Side-chain substitutions in an antibody Fv against a DUF1653 protein

The target was the DUF1653 domain-containing protein of Faecalibaculum rodentium, possibly a single domain of it.

Target sequence: MSCIGFDTLHIGGQYRHFKGDVYTVIGAANDVDDMNSPLVVYMDASGILWARRLSDFMSEVDREKYPDADQDTRFKYIGERVEAV

Starting Fv, numbered sequentially along each chain: VH: QVQLQQSGGGLVQPGGSMKIFCAASGFTFDEIDMDWVRQSPEKGLEWVAEIETPSHHGETYYAESVKGRFTITRDDSKSRMSLQMNSLRAEDTGIYYCSGWVKSREYWGQGTTVTVSS VL: DIQLTQTPLSLPVSLGDQASISCRSSQSRGYKGRVQGTHWYLQKPGQSPKLLIYKTDERQSGVPDRFSGSGSGTDFTLKISSVEAEDLGVYFCSQYYGTPTFGGGTKLEIK

Folding the sequences together gives this model.
């Protein structure tokens, strides 16, 4: 399994949703009502924060509906290495 | 047997509002992403909106031409999808179809005509 | 967005003829050895579109063998080896590589 997206959440990283929009991951959060199912908090281009289950954030694109998708995961890390200081 | 039964539609003046519906039967509705596609002589077939299953948090997507004016919703307990259309324009005139994908199969409703005219 | 251009716009045929419909994509994309594909639909008069061909060449269950799809890159083709009366209507190609888009349609009609 070559699954960098499954093994690693890049806090502060930019992620592209498979439909094109780009988000910034703000962090992970525990759900006090379900400590085994953490949330990812992320920000859209308008600055609004969103949360979803980490398992869903890291899940794969439905290849039956979207056979031509150019990424395997619903959110793909696209952070910039040249801007690391 | 799968059915997507549509209702609503009709004549509305520019700037008006309308809601159309798609009722599903013969499959487990909350497992299926649902879409609206419209058809007009001028633009042909045009995707309008999608709403994903609850497992993807019911996430919604809209064509740029309708964003901010149209709202797609689903009621999984009633196996029903709706499209609320506000600030209607003449260019929104057409036949609206609901559709859904199960793996490589796609099911379509019978179509609902929306006419935006003075 | 990917634009799809279908030709011809109208295709008059006699029953039993071969028919060929072209769909051209504005761009070609691939991912991990995959190339862009198209779906094909038939819309009979007074009906909604019905999926015939999934992913360029995969016939849907119940679709007769006389329908076949092919293509790669930007050029895709739907062929009907021997047209029957039930095949008349408008054919559309589509793609789902981002925002879903559809071709303008090809009307298959009797001469």
């Amino acid at each position: 399994m070559s699954c960098i997206g499954f093994d690693t959440l890049h806090i502060g990283g930019q992620y592209r949703h498979f439909k094109g929009d780009v988000y910034t991951v703000i962090g992970a959060a525990n759900d006090v009502d379900d400590m085994n199912s953490p949330l990812v908090v992320y920000m859209d281009a308008s600055g609004i924060l969103w949360a979803r289950r980490l398992s869903d954030f890291m899940s794969e694109v439905d290849r039956e509906k979207y056979p031509d998708a150019d990424q395997d995961t619903r959110f793909k890390y696209i952070g910039e290495r040249v801007e690391a200081v | 047997q799968v059915q997507l039964q549509q209702s609503g539609g009709g004549l509305v003046q520019p700037g008006g509002s309308m809601k159309i519906f798609c009722a599903a039967s013969g499959f487990t509705f909350d497992e299926i992403d649902m879409d609206w596609v419209r058809q007009s002589p001028e633009k042909g077939l045009e995707w309008v909106a999608e709403i994903e299953t609850p497992s993807h948090h019911g996430e919604t997507y809209y064509a740029e031409s309708v964003k901010g004016r149209f709202t797609i919703t689903r009621d999984d307990s009633k196996s029903r999808m709706s499209l609320q259309m506000n600030s209607l324009r003449a260019e929104d005139t057409g036949i609206y179809y609901c559709s859904g994908w199960v793996k490589s199969r796609e099911y379509w409703g019978q179509g609902t005509t929306v006419t935006v005219s003075s | 967005d990917i634009q799809l251009t279908q030709t011809p716009l109208s295709l008059p045929v006699s029953l039993g003829d071969q028919a060929s419909i072209s769909c051209r994509s504005s761009q070609s994309r691939g991912y991990k050895g995959r190339v862009q594909g198209t779906h094909w639909y038939l819309q009979k008069p007074g009906q909604s579109p019905k999926l015939l061909i999934y992913k360029t060449d995969e016939r849907q269950s119940g679709v007769p063998d006389r329908f076949s799809g092919s293509g790669s890159g930007t050029d895709f083709t739907l062929k009907i080896s021997s047209v029957e009366a039930e095949d008349l209507g408008v054919y559309f190609c589509s793609q789902y590589y981002g925002t879903p888009t559809f071709g303008g349609g090809t009307k298959l009609e009797i001469k």

All structures and outcomes described here were computed rather than measured, and remain unverified predictions.

The first mutant was heavy H56→W + light Q36→N. Heavy H56, in CDR-H2, hydrogen-bonded to target D56 and lay against target R74, while light Q36 only grazed target D68. The pair made for a much worse predicted binder, and the starting design remained the baseline. The mutant could not be placed reliably on the target. Tryptophan may have been too bulky to reproduce the histidine's hydrogen bond.

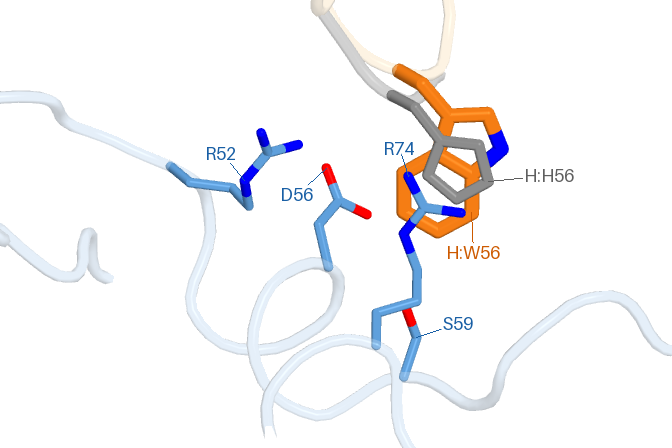
Heavy H56→W near target D56 and R74, with the old side chain in gray, the new one in orange and target residues in blue. The close-ups each come from a single predicted structure, whose polar contacts are dashed; only those that persist from model to model count as bonds in the text.

In heavy D35→G + light R34→I, the heavy aspartate had formed a salt bridge with target K65, and the light arginine had rested against target R63 despite their like charges. This mutant was predicted to bind more weakly than the baseline, and its position was uncertain. Any relief of repulsion was probably outweighed by the lost salt bridge or arginine packing.

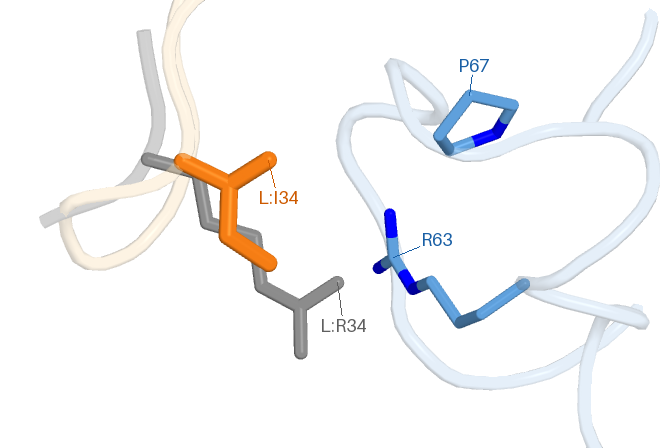
Light R34→I beside target R63 and P67.

Heavy E52→T + light H39→R replaced a CDR-H2 glutamate that paired with target R74 and a CDR-L1 histidine at the fringe of target P67. The mutant was expected to lose much affinity. No dependable binding geometry emerged, but threonine is short and neutral and could not have maintained the ion pair.

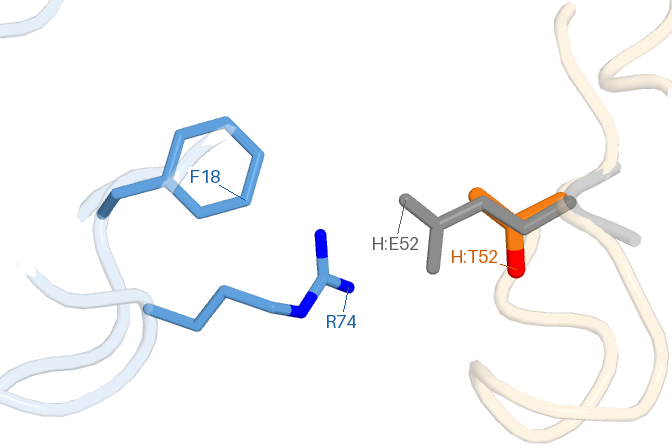
Heavy E52→T near target F18 and R74.

Heavy W101→E + light H39→F altered the same histidine along with the CDR-H3 tryptophan that lay against target K65. It left the predicted hold on the target far looser, with no settled arrangement. Although glutamate complements lysine in charge, heavy D33, D35 and E50 already served target K65. Another acid may have crowded them while removing an aromatic surface for the lysine's hydrocarbon stem.

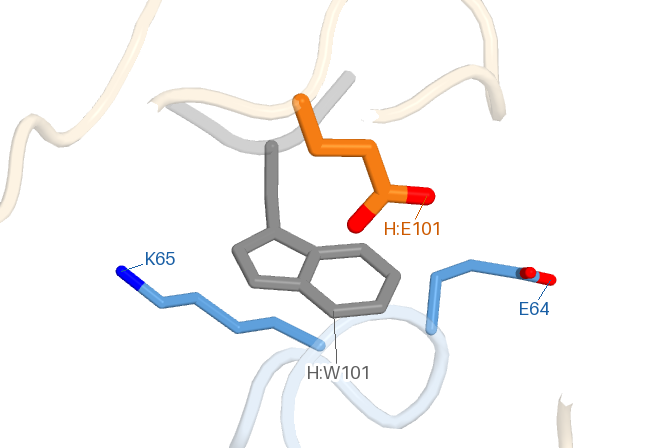
Heavy W101→E, overlaid on the baseline pose, with target E64 and K65.

Heavy D35→L + light Y31→F changed an acidic partner of target K65 and the CDR-L1 tyrosine that covered target D70, Q71 and D72. Predicted affinity decreased, and the contacts could not be assigned with confidence. Leucine, like glycine before it, offered the lysine no charge. Phenylalanine kept the ring but lacked a hydroxyl that may have suited this polar loop.

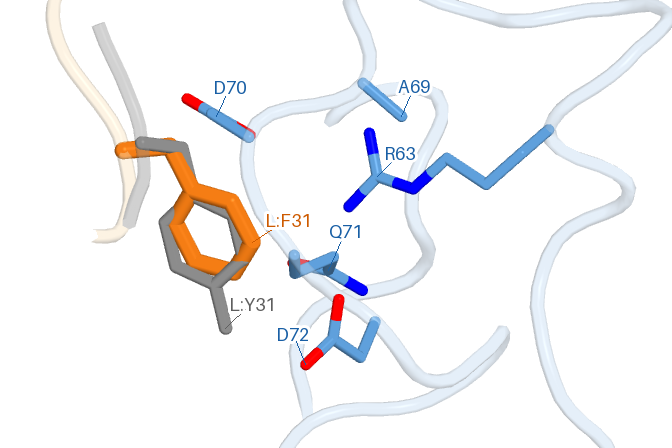
Light Y31→F beside target D70, Q71 and D72.

Heavy S104→R + light R34→Y replaced a CDR-H3 serine that scarcely reached target E64 and the arginine next to target R63. The target was predicted to be bound less well than by the baseline. The docking was too uncertain to show whether the new arginine reached target E64. Removing the like-charge pair had again brought no net gain.

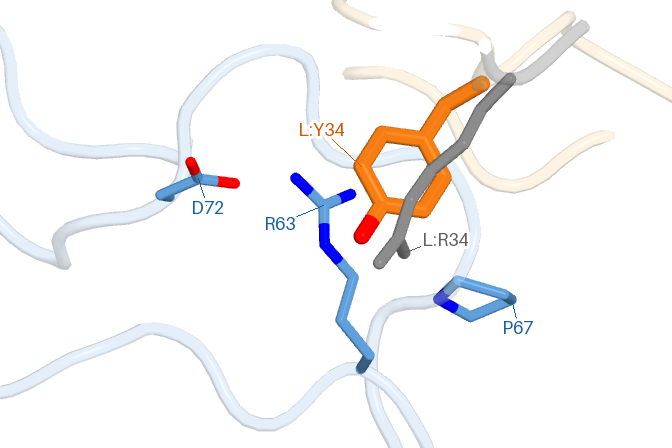
Light R34→Y near target R63, P67 and D72.

In heavy E52→Q + light G37→K, the glutamate had bridged to target R74, and the CDR-L1 glycine had hydrogen-bonded through its backbone to target D68. The combination made for a worse predicted binder with no clear binding mode. Glutamine preserves the size of glutamate, which suggested that charge mattered at heavy 52, although the added lysine could also have been responsible.

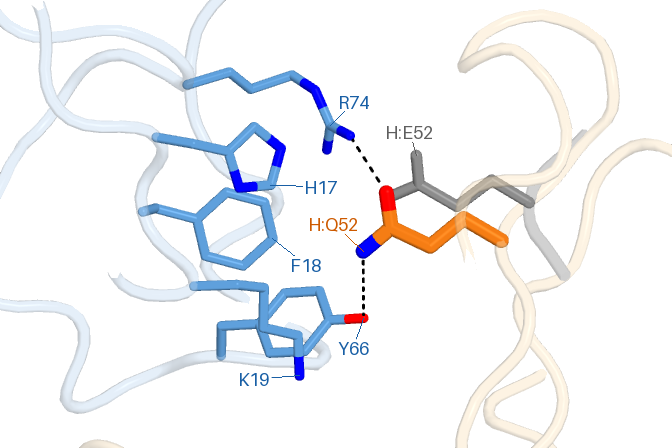
Heavy E52→Q near target F18, K19 and R74.

Light R34→L + light Y97→F changed the arginine beside target R63 and a CDR-L3 tyrosine that lay across target D68 and D70. This mutant was predicted to bind far more weakly than the baseline and could not be positioned reliably. Both substitutions removed polar groups, and the acidic patch facing light 97 may have been poorly served by a purely hydrophobic ring.

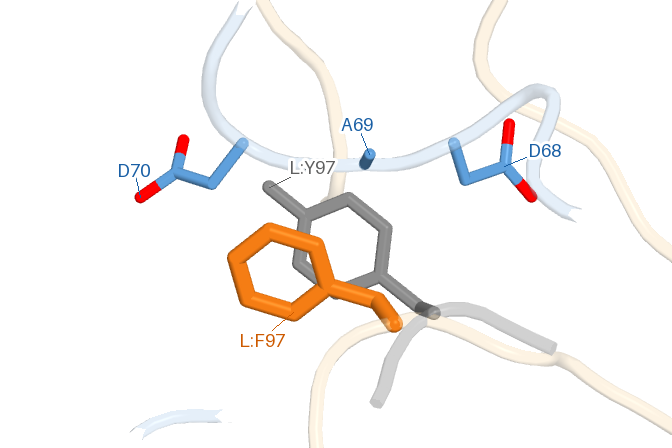
Light Y97→F beside target D68, A69 and D70.

Light R29→N + light Y54→Q replaced a CDR-L1 arginine paired with target D70 and a framework tyrosine hydrogen-bonded to the backbone of target E64. The mutant was expected to lose affinity, and its orientation was unresolved. Both amides can form hydrogen bonds, but asparagine lacks the arginine's charge and glutamine may have lacked the tyrosine's reach.

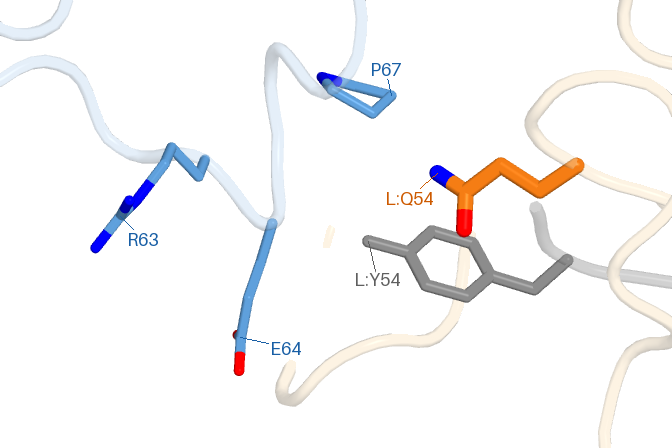
Light Y54→Q near target R63, E64 and P67.

Light Y54→L + light K55→V changed that tyrosine again, together with the CDR-L2 lysine resting on target P67. It left the predicted hold looser than the baseline's. No trustworthy complex was obtained. Leucine has no side-chain donor for the backbone of target E64, and valine was perhaps too short to meet the proline.

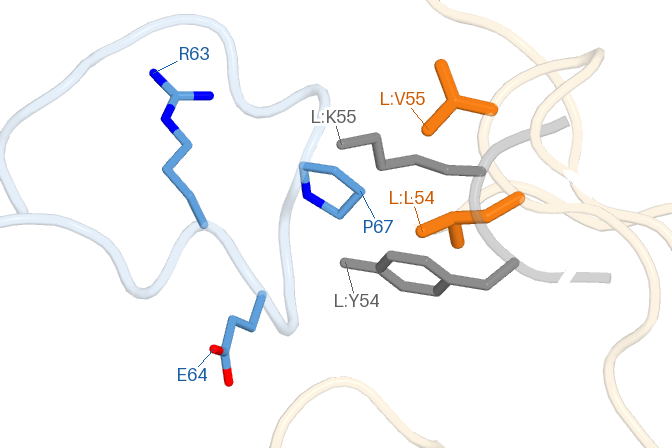
Light Y54→L + light K55→V beside target E64 and P67.

Heavy E52→L + heavy S104→T replaced the partner of target R74 and the serine on the margin of target E64. Predicted affinity decreased sharply, again without a defined placement. Serine to threonine is a modest change, so the lost carboxylate was the likelier cause. Threonine, glutamine and leucine at heavy 52 had all appeared in poorer mutants, though never alone.

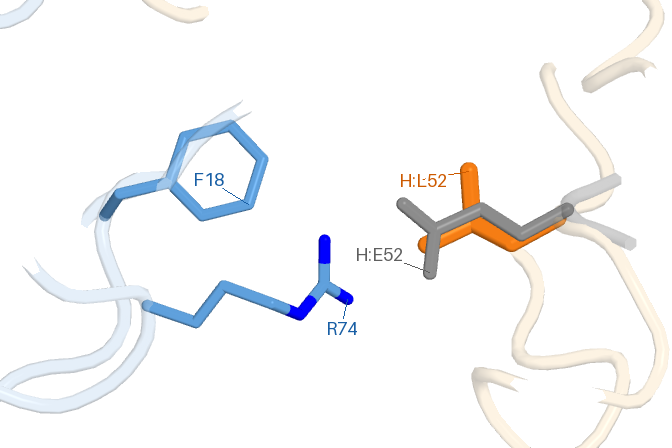
Heavy E52→L, overlaid on the baseline pose, with target F18 and R74.

Heavy E50→Y + heavy E59→D changed two CDR-H2 acids. Heavy E50 formed salt bridges with target K19 and K65 and a hydrogen bond with target Y66, while heavy E59 paired with target R52 and R74. The target was predicted to be bound far less well, and the new contacts were indeterminate. Tyrosine probably disrupted the charged network, and aspartate may have fallen short of the arginines.

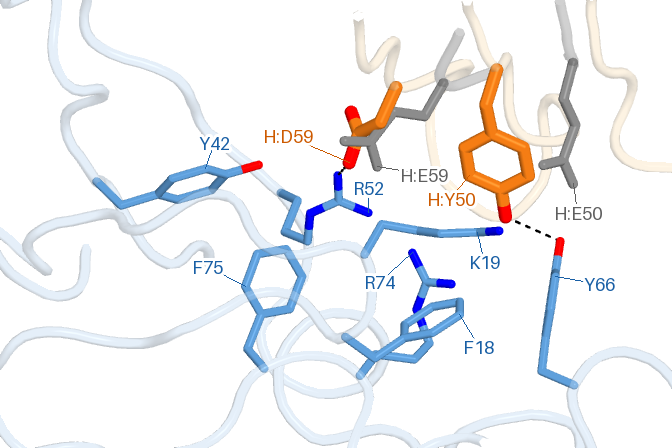
Heavy E50→Y + heavy E59→D among target K19, R52, Y66 and R74.

In heavy H57→D + light G37→Y, the CDR-H2 histidine had leaned on target R52, and the glycine backbone had bonded to target D68. The result was a worse predicted binder. Heavy D57 still touched target R52 but sat close to the like-charged target D56. Light Y37 kept the backbone bond and packed against target P67 and D68, while light R29 lost its salt bridge to target D70. Repulsion and the lost bridge plausibly outweighed the added packing.

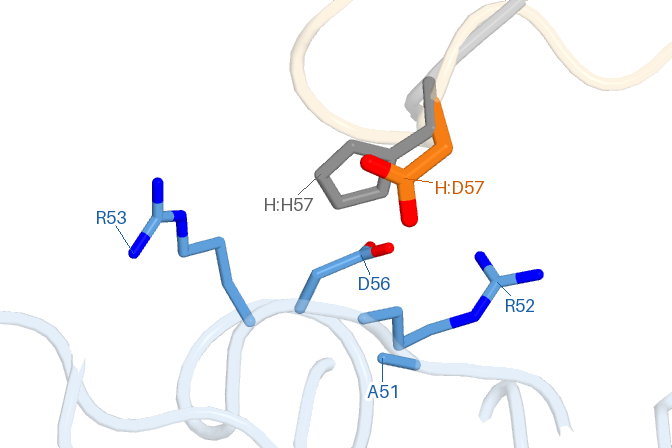
Heavy H57→D near target R52, R53 and D56.

Light K32→N + light Y96→V replaced a CDR-L1 lysine paired with target D72 and a CDR-L3 tyrosine that only brushed target K65 and Y66. This mutant was predicted to bind more strongly and became the baseline. Light N32 made only marginal contact with target D72, whereas light V96 packed against target Y66. The compact valine may have fitted the aromatic ring well enough to offset the lost salt bridge, although neither substitution was tested alone.

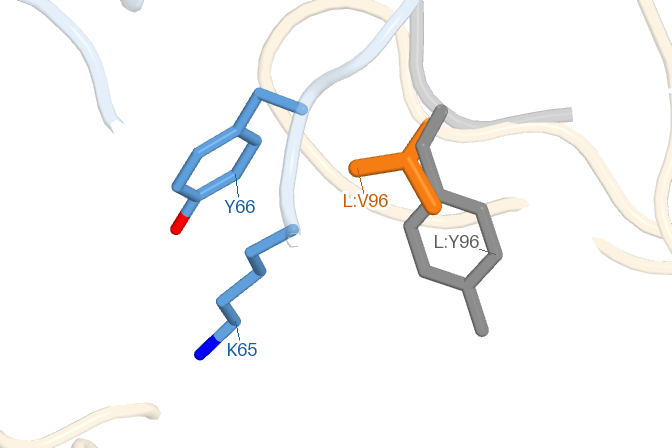
Light Y96→V beside target K65 and Y66.

Heavy S55→E + light Y97→K was built on that design. The CDR-H2 serine lay just within reach of target D56, and the tyrosine packed on target D68 and D70, now also hydrogen-bonding to the latter. The mutant was expected to gain a great deal of affinity and was carried forward as the baseline. Heavy E55 remained peripheral, but light K97 kept the packing and formed a salt bridge with target D70. Light R29 shifted from target D70 to pair with target D68, and heavy K103 settled against target E64. Giving each aspartate its own positive partner was the likely benefit, consistent with the poor showing of the mutant carrying phenylalanine at light 97.

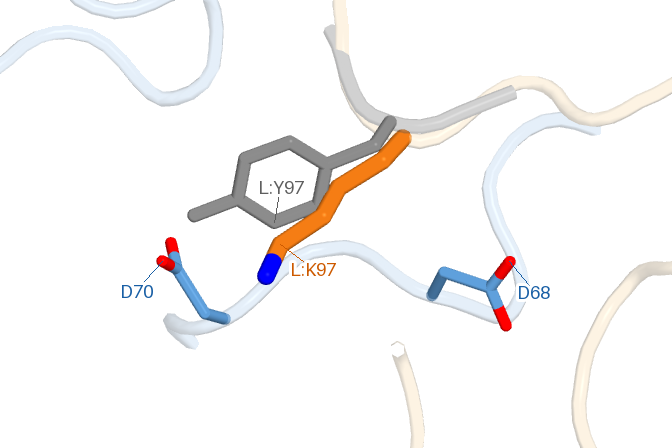
Light Y97→K beside target D68 and D70.

Light Y54→L + light V96→G changed the tyrosine bonded to the backbone of target E64 and the valine lying on target Y66. It left the predicted hold far looser, and the baseline was kept. Light L54 made no lasting contact, while light G96 bonded through its backbone to target D68. Hydrogen bonds also appeared from heavy D33 to target Y66, heavy S104 to target E64 and light H39 to target D68. However, heavy E50 lost its salt bridge to target K65, and heavy K103 and light R29 lost their packing on target E64 and D68, respectively. The new bonds apparently could not compensate for the lost packing and ion pair.

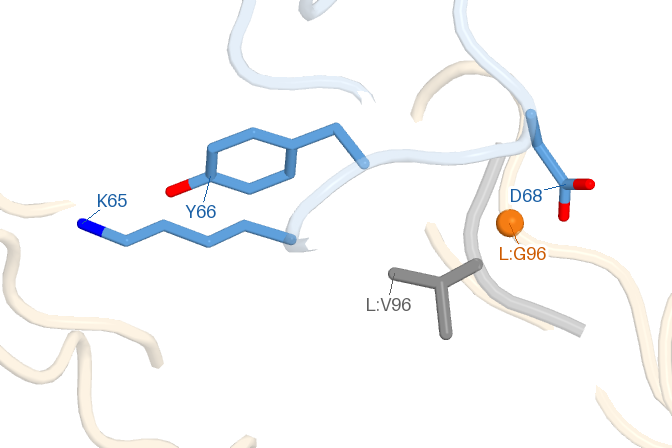
Light V96→G near target K65, Y66 and D68.

Heavy E50→R + light Y31→V replaced the acid linking target K19, K65 and Y66 and the tyrosine now spread across target R63 and A69 through D72. Predicted affinity decreased greatly, and no credible placement was found. Arginine would have set a positive charge between target lysines, and valine could hardly have covered the same stretch of loop.

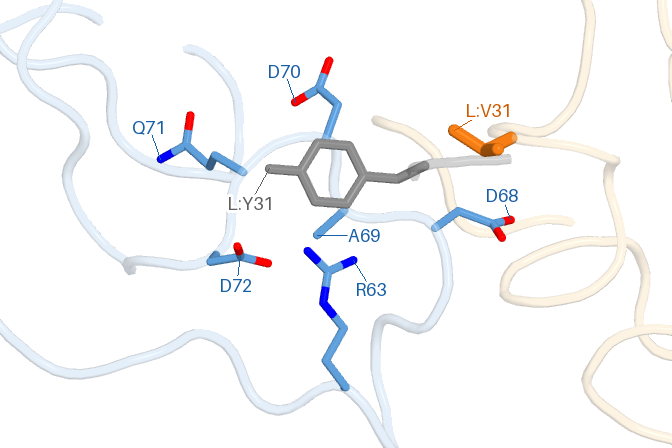
Light Y31→V, overlaid on the baseline pose, with target R63, D70, Q71 and D72.

The best design overall carried heavy S55→E + light K32→N + light Y96→V + light Y97→K. It was predicted to bind far better than the starting Fv, and its interface was modelled with moderate confidence.

Final Fv: VH: QVQLQQSGGGLVQPGGSMKIFCAASGFTFDEIDMDWVRQSPEKGLEWVAEIETPEHHGETYYAESVKGRFTITRDDSKSRMSLQMNSLRAEDTGIYYCSGWVKSREYWGQGTTVTVSS VL: DIQLTQTPLSLPVSLGDQASISCRSSQSRGYNGRVQGTHWYLQKPGQSPKLLIYKTDERQSGVPDRFSGSGSGTDFTLKISSVEAEDLGVYFCSQVKGTPTFGGGTKLEIK

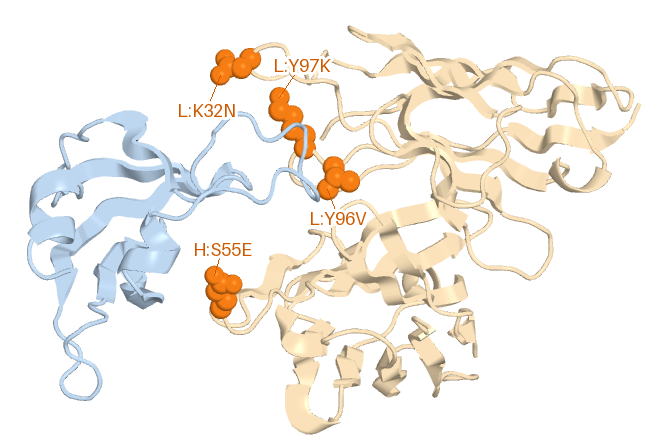
The final complex, with the target in pale blue, the binder in pale orange and the side chains that differ from the start as orange spheres.

The predictions favored an acidic heavy chain facing the target's basic residues. Heavy D33, D35 and E50 engaged target K65, with heavy E50 also reaching target K19, while heavy E52 paired with target R74 and heavy E59 with target R52. Ring-bearing side chains supported these pairs: heavy W101 on target K65, heavy H56 and H57 around target D56, and heavy Y61 on target H17 and K19.

On the light chain, the predictions favored positive side chains at 29 and 97 for target D68 and D70, and a compact hydrophobic residue at 96 for target Y66. They also favored keeping tyrosine at light 31 to cover the target loop and at light 54 to reach the backbone of target E64. The salt bridge from light 32 appeared dispensable.

The changes to avoid were neutralizing or reversing the heavy-chain acids, placing an acid at heavy 57 near target D56, and exchanging the contacting rings or light R34 for purely hydrophobic side chains. Because every mutant carried two substitutions, these preferences for individual positions remained inferences.